User: What surface does this antibody Fv cover on its target, a bacterial DUF427 domain-containing protein?

Target: MKPSTGNPAPGYRKHPGHRIEAKPAKERVRVTFNGEVIADSREAIKLEESGHPAVYYLPRKDVKMDRLIRSSHRTHCPFKGDAAYFSLMNGPDNAVWTYEQPYDEMSVIKDRLAFYPGKVDSIFAARE

Starting Fv: VH: EVQLVQSGAEVKKPGESLKISCKGSGYTFTDYGIGWVRQMPGKGLEWMGIIFPKSSKARYSPSFQGQVTISADKSITTAYLQWSSLKASDTAMYYCARVEMKGESHIFDLWGQGTLVTVSS VL: DIVMTQTPLSSPVTLGQPASISCRSSQSLVQDDGKNQLSWLQQRPGQPPRLLIYEASKRFSGVPDRFSGSGAGTDFTLKISRVEAEDVGVYYCMQTFQMPFTFGGGTKVEIK

Predicted starting complex, target first:
Amino acid sequence: MKPSTGNPAPGYRKHPGHRIEAKPAKERVRVTFNGEVIADSREAIKLEESGHPAVYYLPRKDVKMDRLIRSSHRTHCPFKGDAAYFSLMNGPDNAVWTYEQPYDEMSVIKDRLAFYPGKVDSIFAARE
Amino acid sequence: EVQLVQSGAEVKKPGESLKISCKGSGYTFTDYGIGWVRQMPGKGLEWMGIIFPKSSKARYSPSFQGQVTISADKSITTAYLQWSSLKASDTAMYYCARVEMKGESHIFDLWGQGTLVTVSS
Amino acid sequence: DIVMTQTPLSSPVTLGQPASISCRSSQSLVQDDGKNQLSWLQQRPGQPPRLLIYEASKRFSGVPDRFSGSGAGTDFTLKISRVEAEDVGVYYCMQTFQMPFTFGGGTKVEIK
């Protein structure tokens, strides 16, 4: 895919001052569910967006993918693209989201997984 | 021998309850899911839902949510499909299938022989 | 829900001749690991379904090599290189990319 000329985010036309910064996290990020560590990454991307708490996007290699099942739920962000969702196989529906075809500006989070804090036991981020 | 053996054919009247079974043997029951599939007379296959016996978590197709209950008893390696009040439209063949979780793949690799349920007044 | 469309509905074939069955999904079935979540099942008359092909192209254990699967994304094909009498039955594609899992409508293979 060609950078910046293939699929630009349309949201910036209406909201040119909207800020999203996505950069490598300095923290080790661990996600637990039912007493099990289901994700553990030193390679997360920390996404900071105007008016929202920070969100960590983890590479799938650091996630126990066999604990997840893809759902048909979809949402749309005019800055990031269409989100796909996974449910925790033994837990809540749509607890995990991902952008598999993000707009160019969000290519750094492509295929990474983010977790809803209210649908897992914990998301723990700490510098080592 | 690895197999799924289902309970025998049932003839029922509308409004009656029913619980049919699917017993797995020859493999570690809790390492796999058990899916249920309906086949109405002369029709194709419809996925009804799946249970993960390790956690007892069942997930349903939206078409069957609230219509049936899927459960398992891992101590006897058996999954169940259950109706509280049968309808004539529940007349069908019902299959269970073992589901291997291979990474992100779900593979229906072993099928029971089927249970014919006939519901008529 | 992912709609799975099979063609043809019926495939009468002379013994020893090839058969080809098409399956199209309403959206891509490719996971991020590159694997297509598409299975082919065979249902002989009066029998339960049986797995033939998984991950679009991988033949399941014990399945004869005259059965082959191909395709990716939204378009998939099952081929039987030389149809035998025992191959009579209905063939289904099934997506396991996302819940609810869904089947194609089936293709009846019969000897003419």
């Amino acid at each position: 895919m060609k950078p910046s000329t293939g699929n630009p985010a349309p949201g910036y036309r209406k909201h040119p001052g909207h800020r999203i910064e996505a950069k490598p996290a300095k923290e080790r990020v661990r996600v637990t569910f039912n007493g099990e560590v289901i994700a553990d990454s030193r390679e997360a991307i920390k996404l900071e967006e105007s008016g929202h708490p920070a969100v960590y996007y983890l590479p799938r290699k650091d996630v126990k993918m066999d604990r997840l099942i893809r759902s048909s739920h979809r949402t749309h962000c005019p800055f990031k693209g269409d989100a796909a969702y996974f449910s925790l196989m033994n837990g809540p529906d749509n607890a995990v989201w991902t952008y598999e075809q993000p707009y160019d500006e969000m290519s750094v989070i492509k295929d990474r997984l983010a977790f809803y804090p209210g649908k897992v036991d914990s998301i723990f981020a700490a510098r080592e | 021998e690895v197999q799924l053996v289902q309970s025998g054919a049932e003839v029922k009247k509308p409004g009656e309850s029913l619980k049919i079974s699917c017993k797995g043997s020859g493999y570690t029951f809790t390492d796999y899911g058990i899916g249920w599939v309906r086949q109405m007379p002369g029709k194709g296959l419809e996925w009804m839902g799946i249970i993960f016996p390790k956690s007892s978590k069942a997930r349903y197709s939206p078409s069957f949510q609230g219509q049936v209950t899927i459960s398992a008893d891992k101590s006897i390696t058996t999954a169940y499909l259950q109706w509280s009040s049968l309808k004539a439209s529940d007349t069908a063949m019902y299959y269970c299938a073992r589901v291997e979780m291979k990474g992100e793949s779900h593979i229906f690799d072993l099928w029971g022989q089927g249970t014919l349920v006939t519901v008529s007044s | 829900d992912i709609v799975m469309t099979q063609t043809p509905l019926s495939s009468p074939v002379t013994l020893g001749q090839p058969a080809s069955i098409s399956c199209r999904s309403s959206q891509s079935l490719v996971q991020d690991d590159g694997k297509n979540q598409l299975s082919w099942l065979q249902q002989r008359p009066g029998q339960p379904p049986r797995l033939l092909i998984y991950e679009a192209s991988k033949r399941f254990s014990g399945v004869p090599d005259r059965f082959s699967g191909s395709g990716a994304g939204t378009d998939f094909t099952l081929k039987i290189s030389r149809v035998e009498a025992e191959d009579v039955g209905v063939y289904y594609c099934m997506q396991t990319f996302q819940m609810p899992f869904t089947f194609g409508g089936g293709t009846k293979v019969e000897i003419k």

Expert: It covers the strands carrying I69, R70 and L88, the loop from M89 to D93, and nearby R60 and M65. Antibody residues are marked HC or LC and numbered sequentially along each chain; unmarked residues are the target's. All structures and binding outcomes here are predictions, with no measurements behind them.

User: What does LC D32R do in the first round?

Expert: Predicted affinity falls. The aspartate forms a salt bridge with R60, so arginine probably brings charge repulsion, though the variant cannot be placed reliably. The start remains the running best.

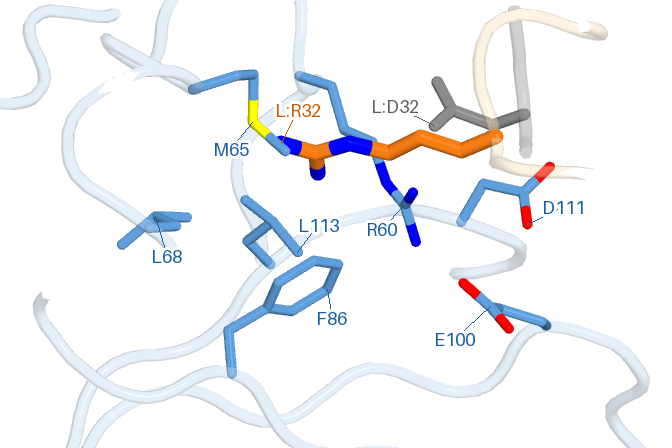
LC D32R overlaid on the earlier pose near R60 and D111, with the old side chain gray, the new orange and target residues blue. In every panel, a dashed line is a polar contact in that particular model; the text counts only contacts that most of the models share.

User: And HC R59S with LC Q98D?

Expert: A predicted loss. HC R59 hydrogen-bonds to the backbone of L88, M89 and G91 and pairs with D93, while LC Q98 lies against R70, S71 and S72. Serine likely lacks the reach, but the new geometry is uncertain and either mutation could be responsible.

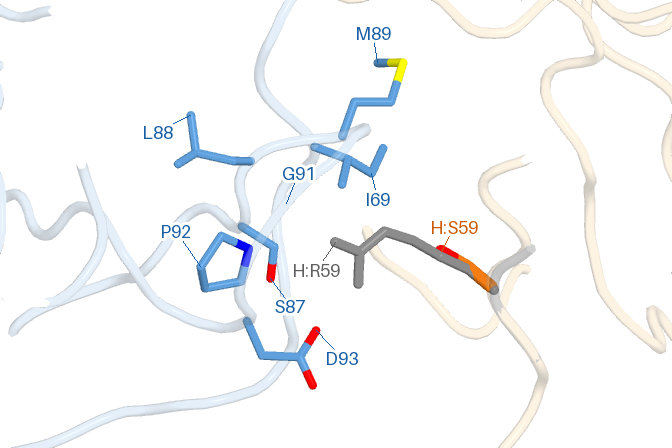
HC R59S overlaid near L88, M89, G91 and D93.

User: What about HC S55K, LC D32E and LC F101R?

Expert: Predicted affinity decreases, with no dependable structure. HC S55 hydrogen-bonds to N90, and LC F101 rests on I69. Glutamate preserves the charge facing R60, but lysine may disturb the N90 bond, and arginine seems ill suited to hydrophobic I69.

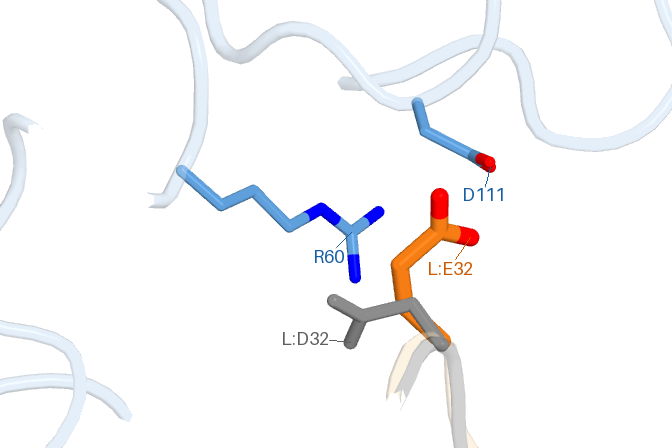
LC D32E overlaid near R60 and D111.

User: LC D32S, LC Q98A and LC M99E?

Expert: This set is expected to reduce affinity. It removes the charge facing R60, shortens the side chain along R70 to S72, and puts an acid where methionine meets I69. Burying that acid could be costly, although the placement is unresolved.

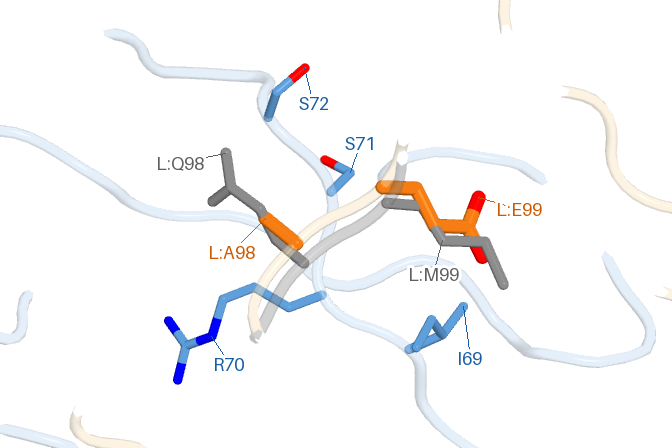
LC M99E and LC Q98A overlaid along I69 to S72.

User: How about LC F97Y, LC Q98A and LC M99L?

Expert: Predicted affinity falls. These neighbors in LC CDR3 originally cover I69 through S72. Alanine offers less surface, but without a trustworthy model the cause stays open.

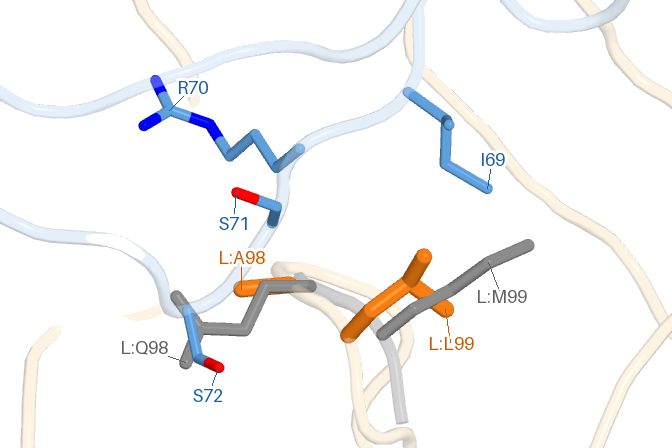
LC M99L and LC Q98A beside I69 to S72.

User: What does LC D32A do?

Expert: Predicted affinity rises sharply, making this the running best. Alanine gives up the salt bridge and sits against R60 and D111, while HC E104 now pairs with R60. A small neutral residue plausibly avoids repelling acidic D111 and frees R60 for that partner.

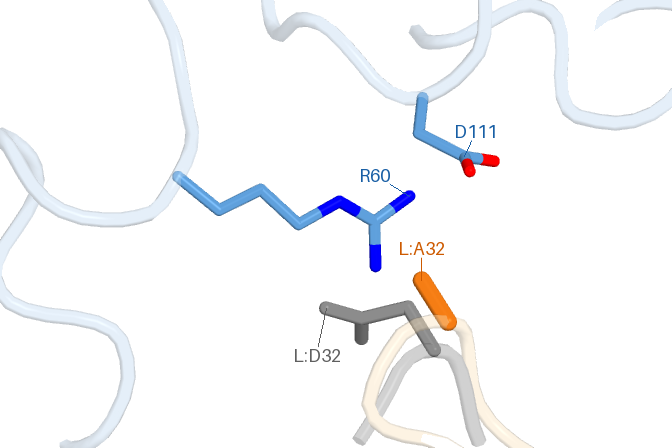
LC D32A beside R60 and D111.

User: HC S55G with LC V30L?

Expert: A predicted gain, and both carry forward. Glycine loses serine's hydrogen bond and only grazes N90, while LC position 30 makes no lasting contact either way. The contacts do not explain the gain.

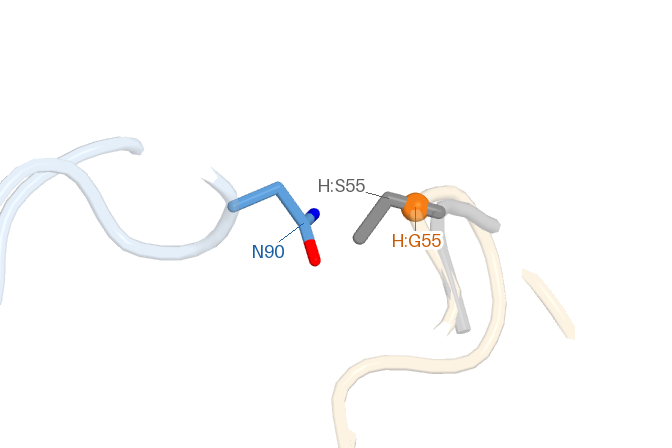
HC S55G beside N90.

User: And HC G55T, LC Q31Y and LC M99Y?

Expert: Predicted affinity decreases steeply. LC Q31 hydrogen-bonds to R70, LC M99 fits against I69, and HC G55 skims N90. Larger side chains may crowd these spots, though no reliable arrangement shows it.

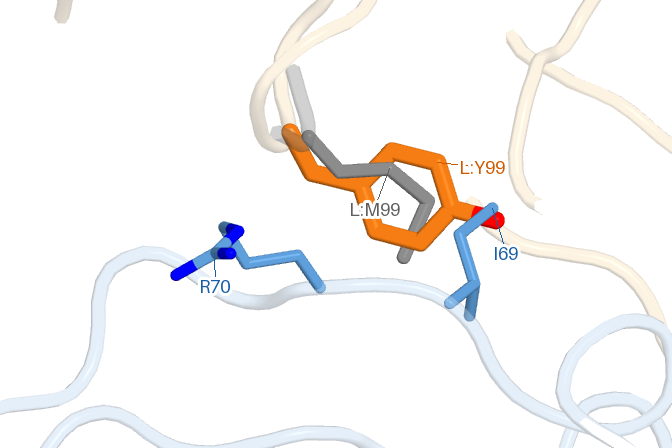
LC M99Y overlaid near I69 and R70.

User: What about HC F52L with LC Q27R?

Expert: Predicted affinity is about unchanged, so neither is kept. HC F52 now touches I69 and M89; leucine retains only M89, and HC H106 also leaves I69. LC R27 brings like charge near R74, which glutamine merely brushes. New contacts, HC I50 with M89 and HC R59 with the P92 backbone, may compensate.

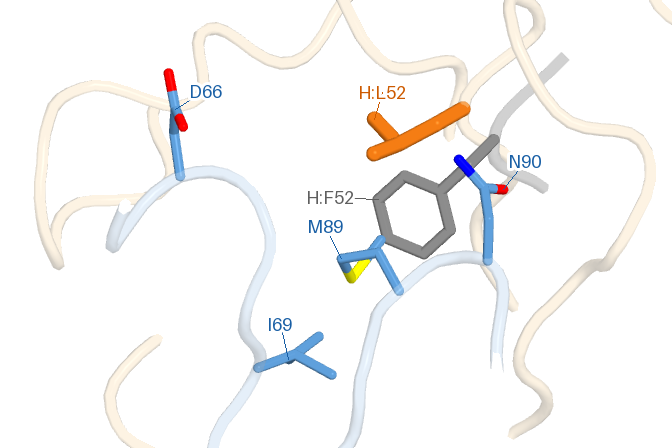
HC F52L near I69 and M89.

User: HC F52H, HC M101I and HC E104W?

Expert: A large predicted loss, with uncertain geometry. Histidine and isoleucine alter the hydrophobic cover over I69 and M89. Tryptophan replaces a glutamate that leans on M65 and pairs with R60, and losing that salt bridge may contribute.

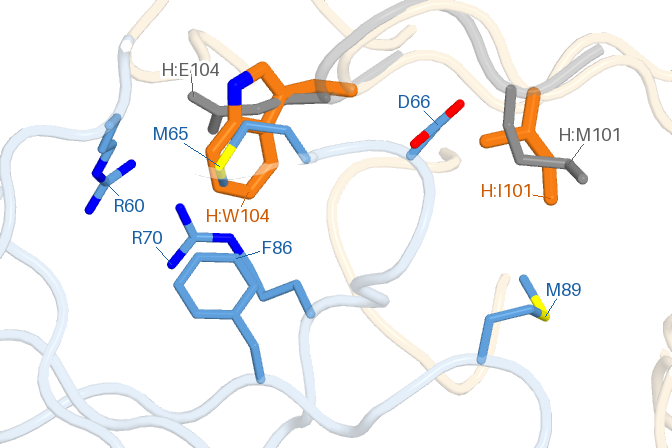
HC E104W and HC M101I near R60, M65 and M89.

User: How do HC G55S, LC A32G and LC Q98A fare?

Expert: Predicted affinity falls sharply. Serine regains its N90 hydrogen bond, but LC G32 hardly reaches R60 or D111. LC A98 keeps R70 while losing S72 and the hydrogen bond glutamine makes to R74 in the running best. Thinner LC packing is a plausible cause.

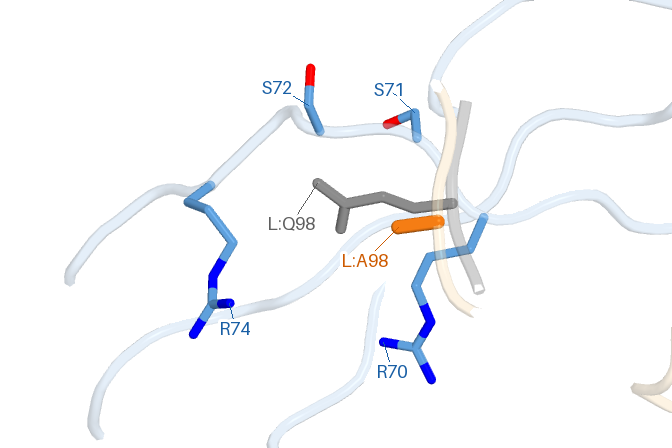
LC Q98A near R70, S72 and R74.

User: HC G55N with LC A32W?

Expert: The pair is expected to reduce affinity greatly. Tryptophan may be too bulky for alanine's place by R60 and D111, and asparagine adds a side chain near N90. Neither can be positioned with confidence.

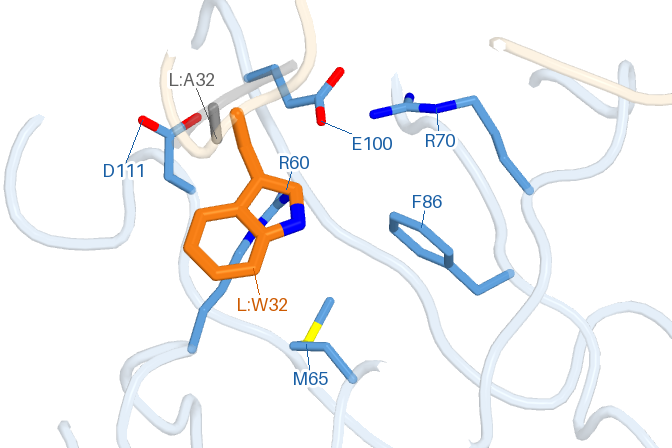
LC A32W overlaid near R60 and D111.

User: And HC S56L, LC F60A and LC M99L?

Expert: Predicted affinity increases, and all three join the running best. HC position 56 goes from brushing N90 to hydrogen-bonding it through the backbone. LC L99 preserves methionine's I69 packing and backbone bond to R70, while LC position 60 has no stable contact. The added N90 bond may help, but no mutation is isolated.

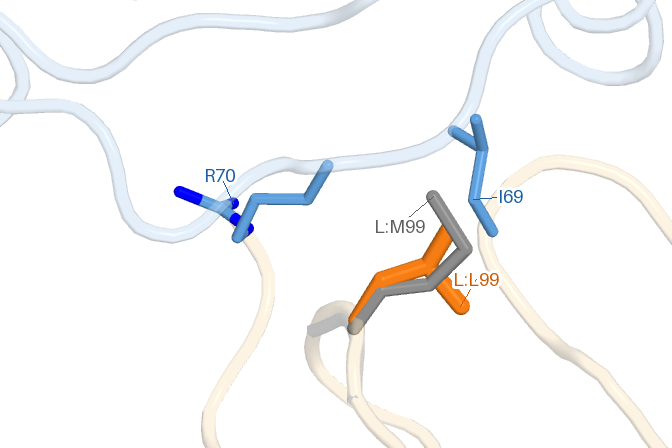
LC M99L beside I69 and R70.

User: What about HC K57L, HC E104W and LC F97N?

Expert: Predicted affinity decreases greatly. The original residues engage N90 and G91, R60 and M65, and R70, respectively. Losing the salt bridge and the aromatic face against R70 could both matter, though the resulting complex is unclear.

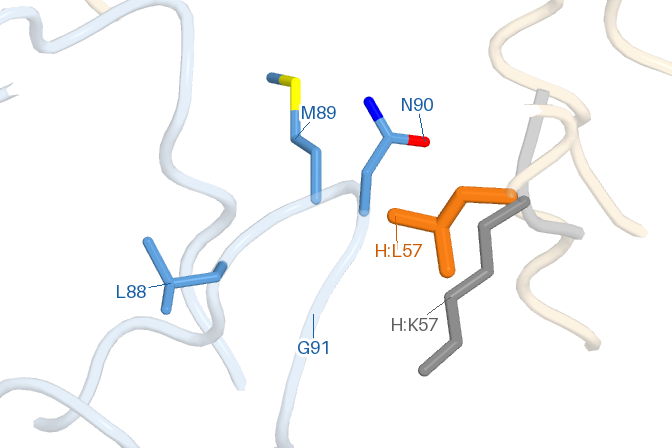
HC K57L overlaid near N90 and G91.

User: HC G103V with LC Q98P?

Expert: A large predicted loss, without a settled pose. Valine may crowd M65 and D66, which glycine just reaches. Proline removes the side chain that bonds to R74 and could distort the loop.

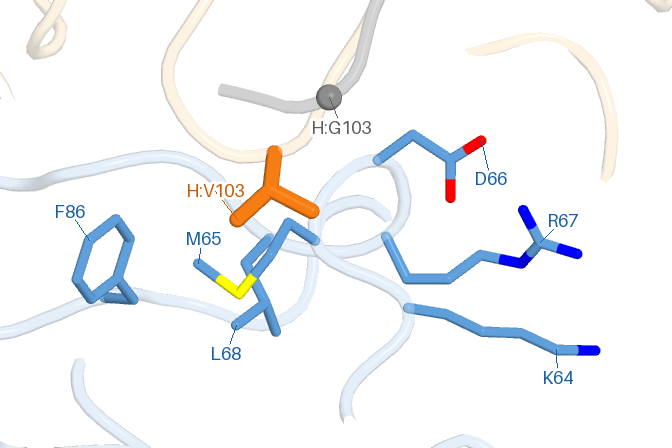
HC G103V overlaid near M65 and D66.

User: And HC P53L with LC Q31G?

Expert: Predicted affinity holds about level, so the running best stays. Both positions lose their hydrogen bonds, to N90 and R70 respectively, as do HC L56 with N90 and HC K57 with G91. Perhaps offsetting this, the HC G55 backbone bonds to N90 and HC H106 meets M89.

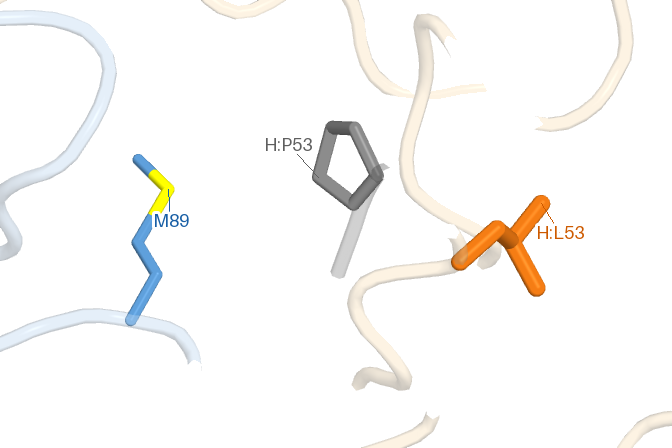
HC P53L near M89.

User: Which design comes out best overall?

Expert: The one from round 13, a large predicted gain over the start with a confidently modelled interface. It carries HC S55G, HC S56L, LC V30L, LC D32A, LC F60A and LC M99L.

Its sequence: VH: EVQLVQSGAEVKKPGESLKISCKGSGYTFTDYGIGWVRQMPGKGLEWMGIIFPKGLKARYSPSFQGQVTISADKSITTAYLQWSSLKASDTAMYYCARVEMKGESHIFDLWGQGTLVTVSS VL: DIVMTQTPLSSPVTLGQPASISCRSSQSLLQADGKNQLSWLQQRPGQPPRLLIYEASKRASGVPDRFSGSGAGTDFTLKISRVEAEDVGVYYCMQTFQLPFTFGGGTKVEIK

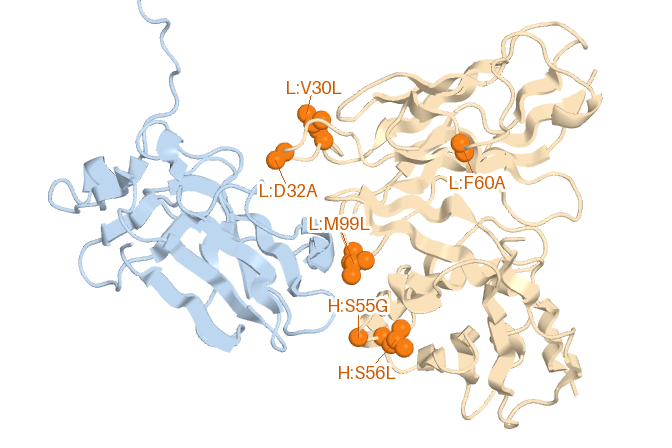
The whole complex, with the target pale blue, the binder pale orange and side chains that differ from the start as orange spheres.

User: What does this target want from a binder?

Expert: The predictions favor hydrophobic or aromatic cover over I69 and M89, supplied by HC F52, HC M101, HC H106, LC L99 and LC F101. Around it, HC R59 pairs with D93, HC E104 pairs with R60, and the HC CDR2 backbone holds N90. LC F97 lies against R70, and polar LC Q98 reaches R74.

The clearest preference is small, neutral alanine at LC position 32, over either aspartate or arginine. More tentatively, since these mutations come only in combinations, the predictions favor keeping HC E104 and LC Q98 and avoiding charge against I69 or extra bulk at HC G55, HC G103 and LC A32.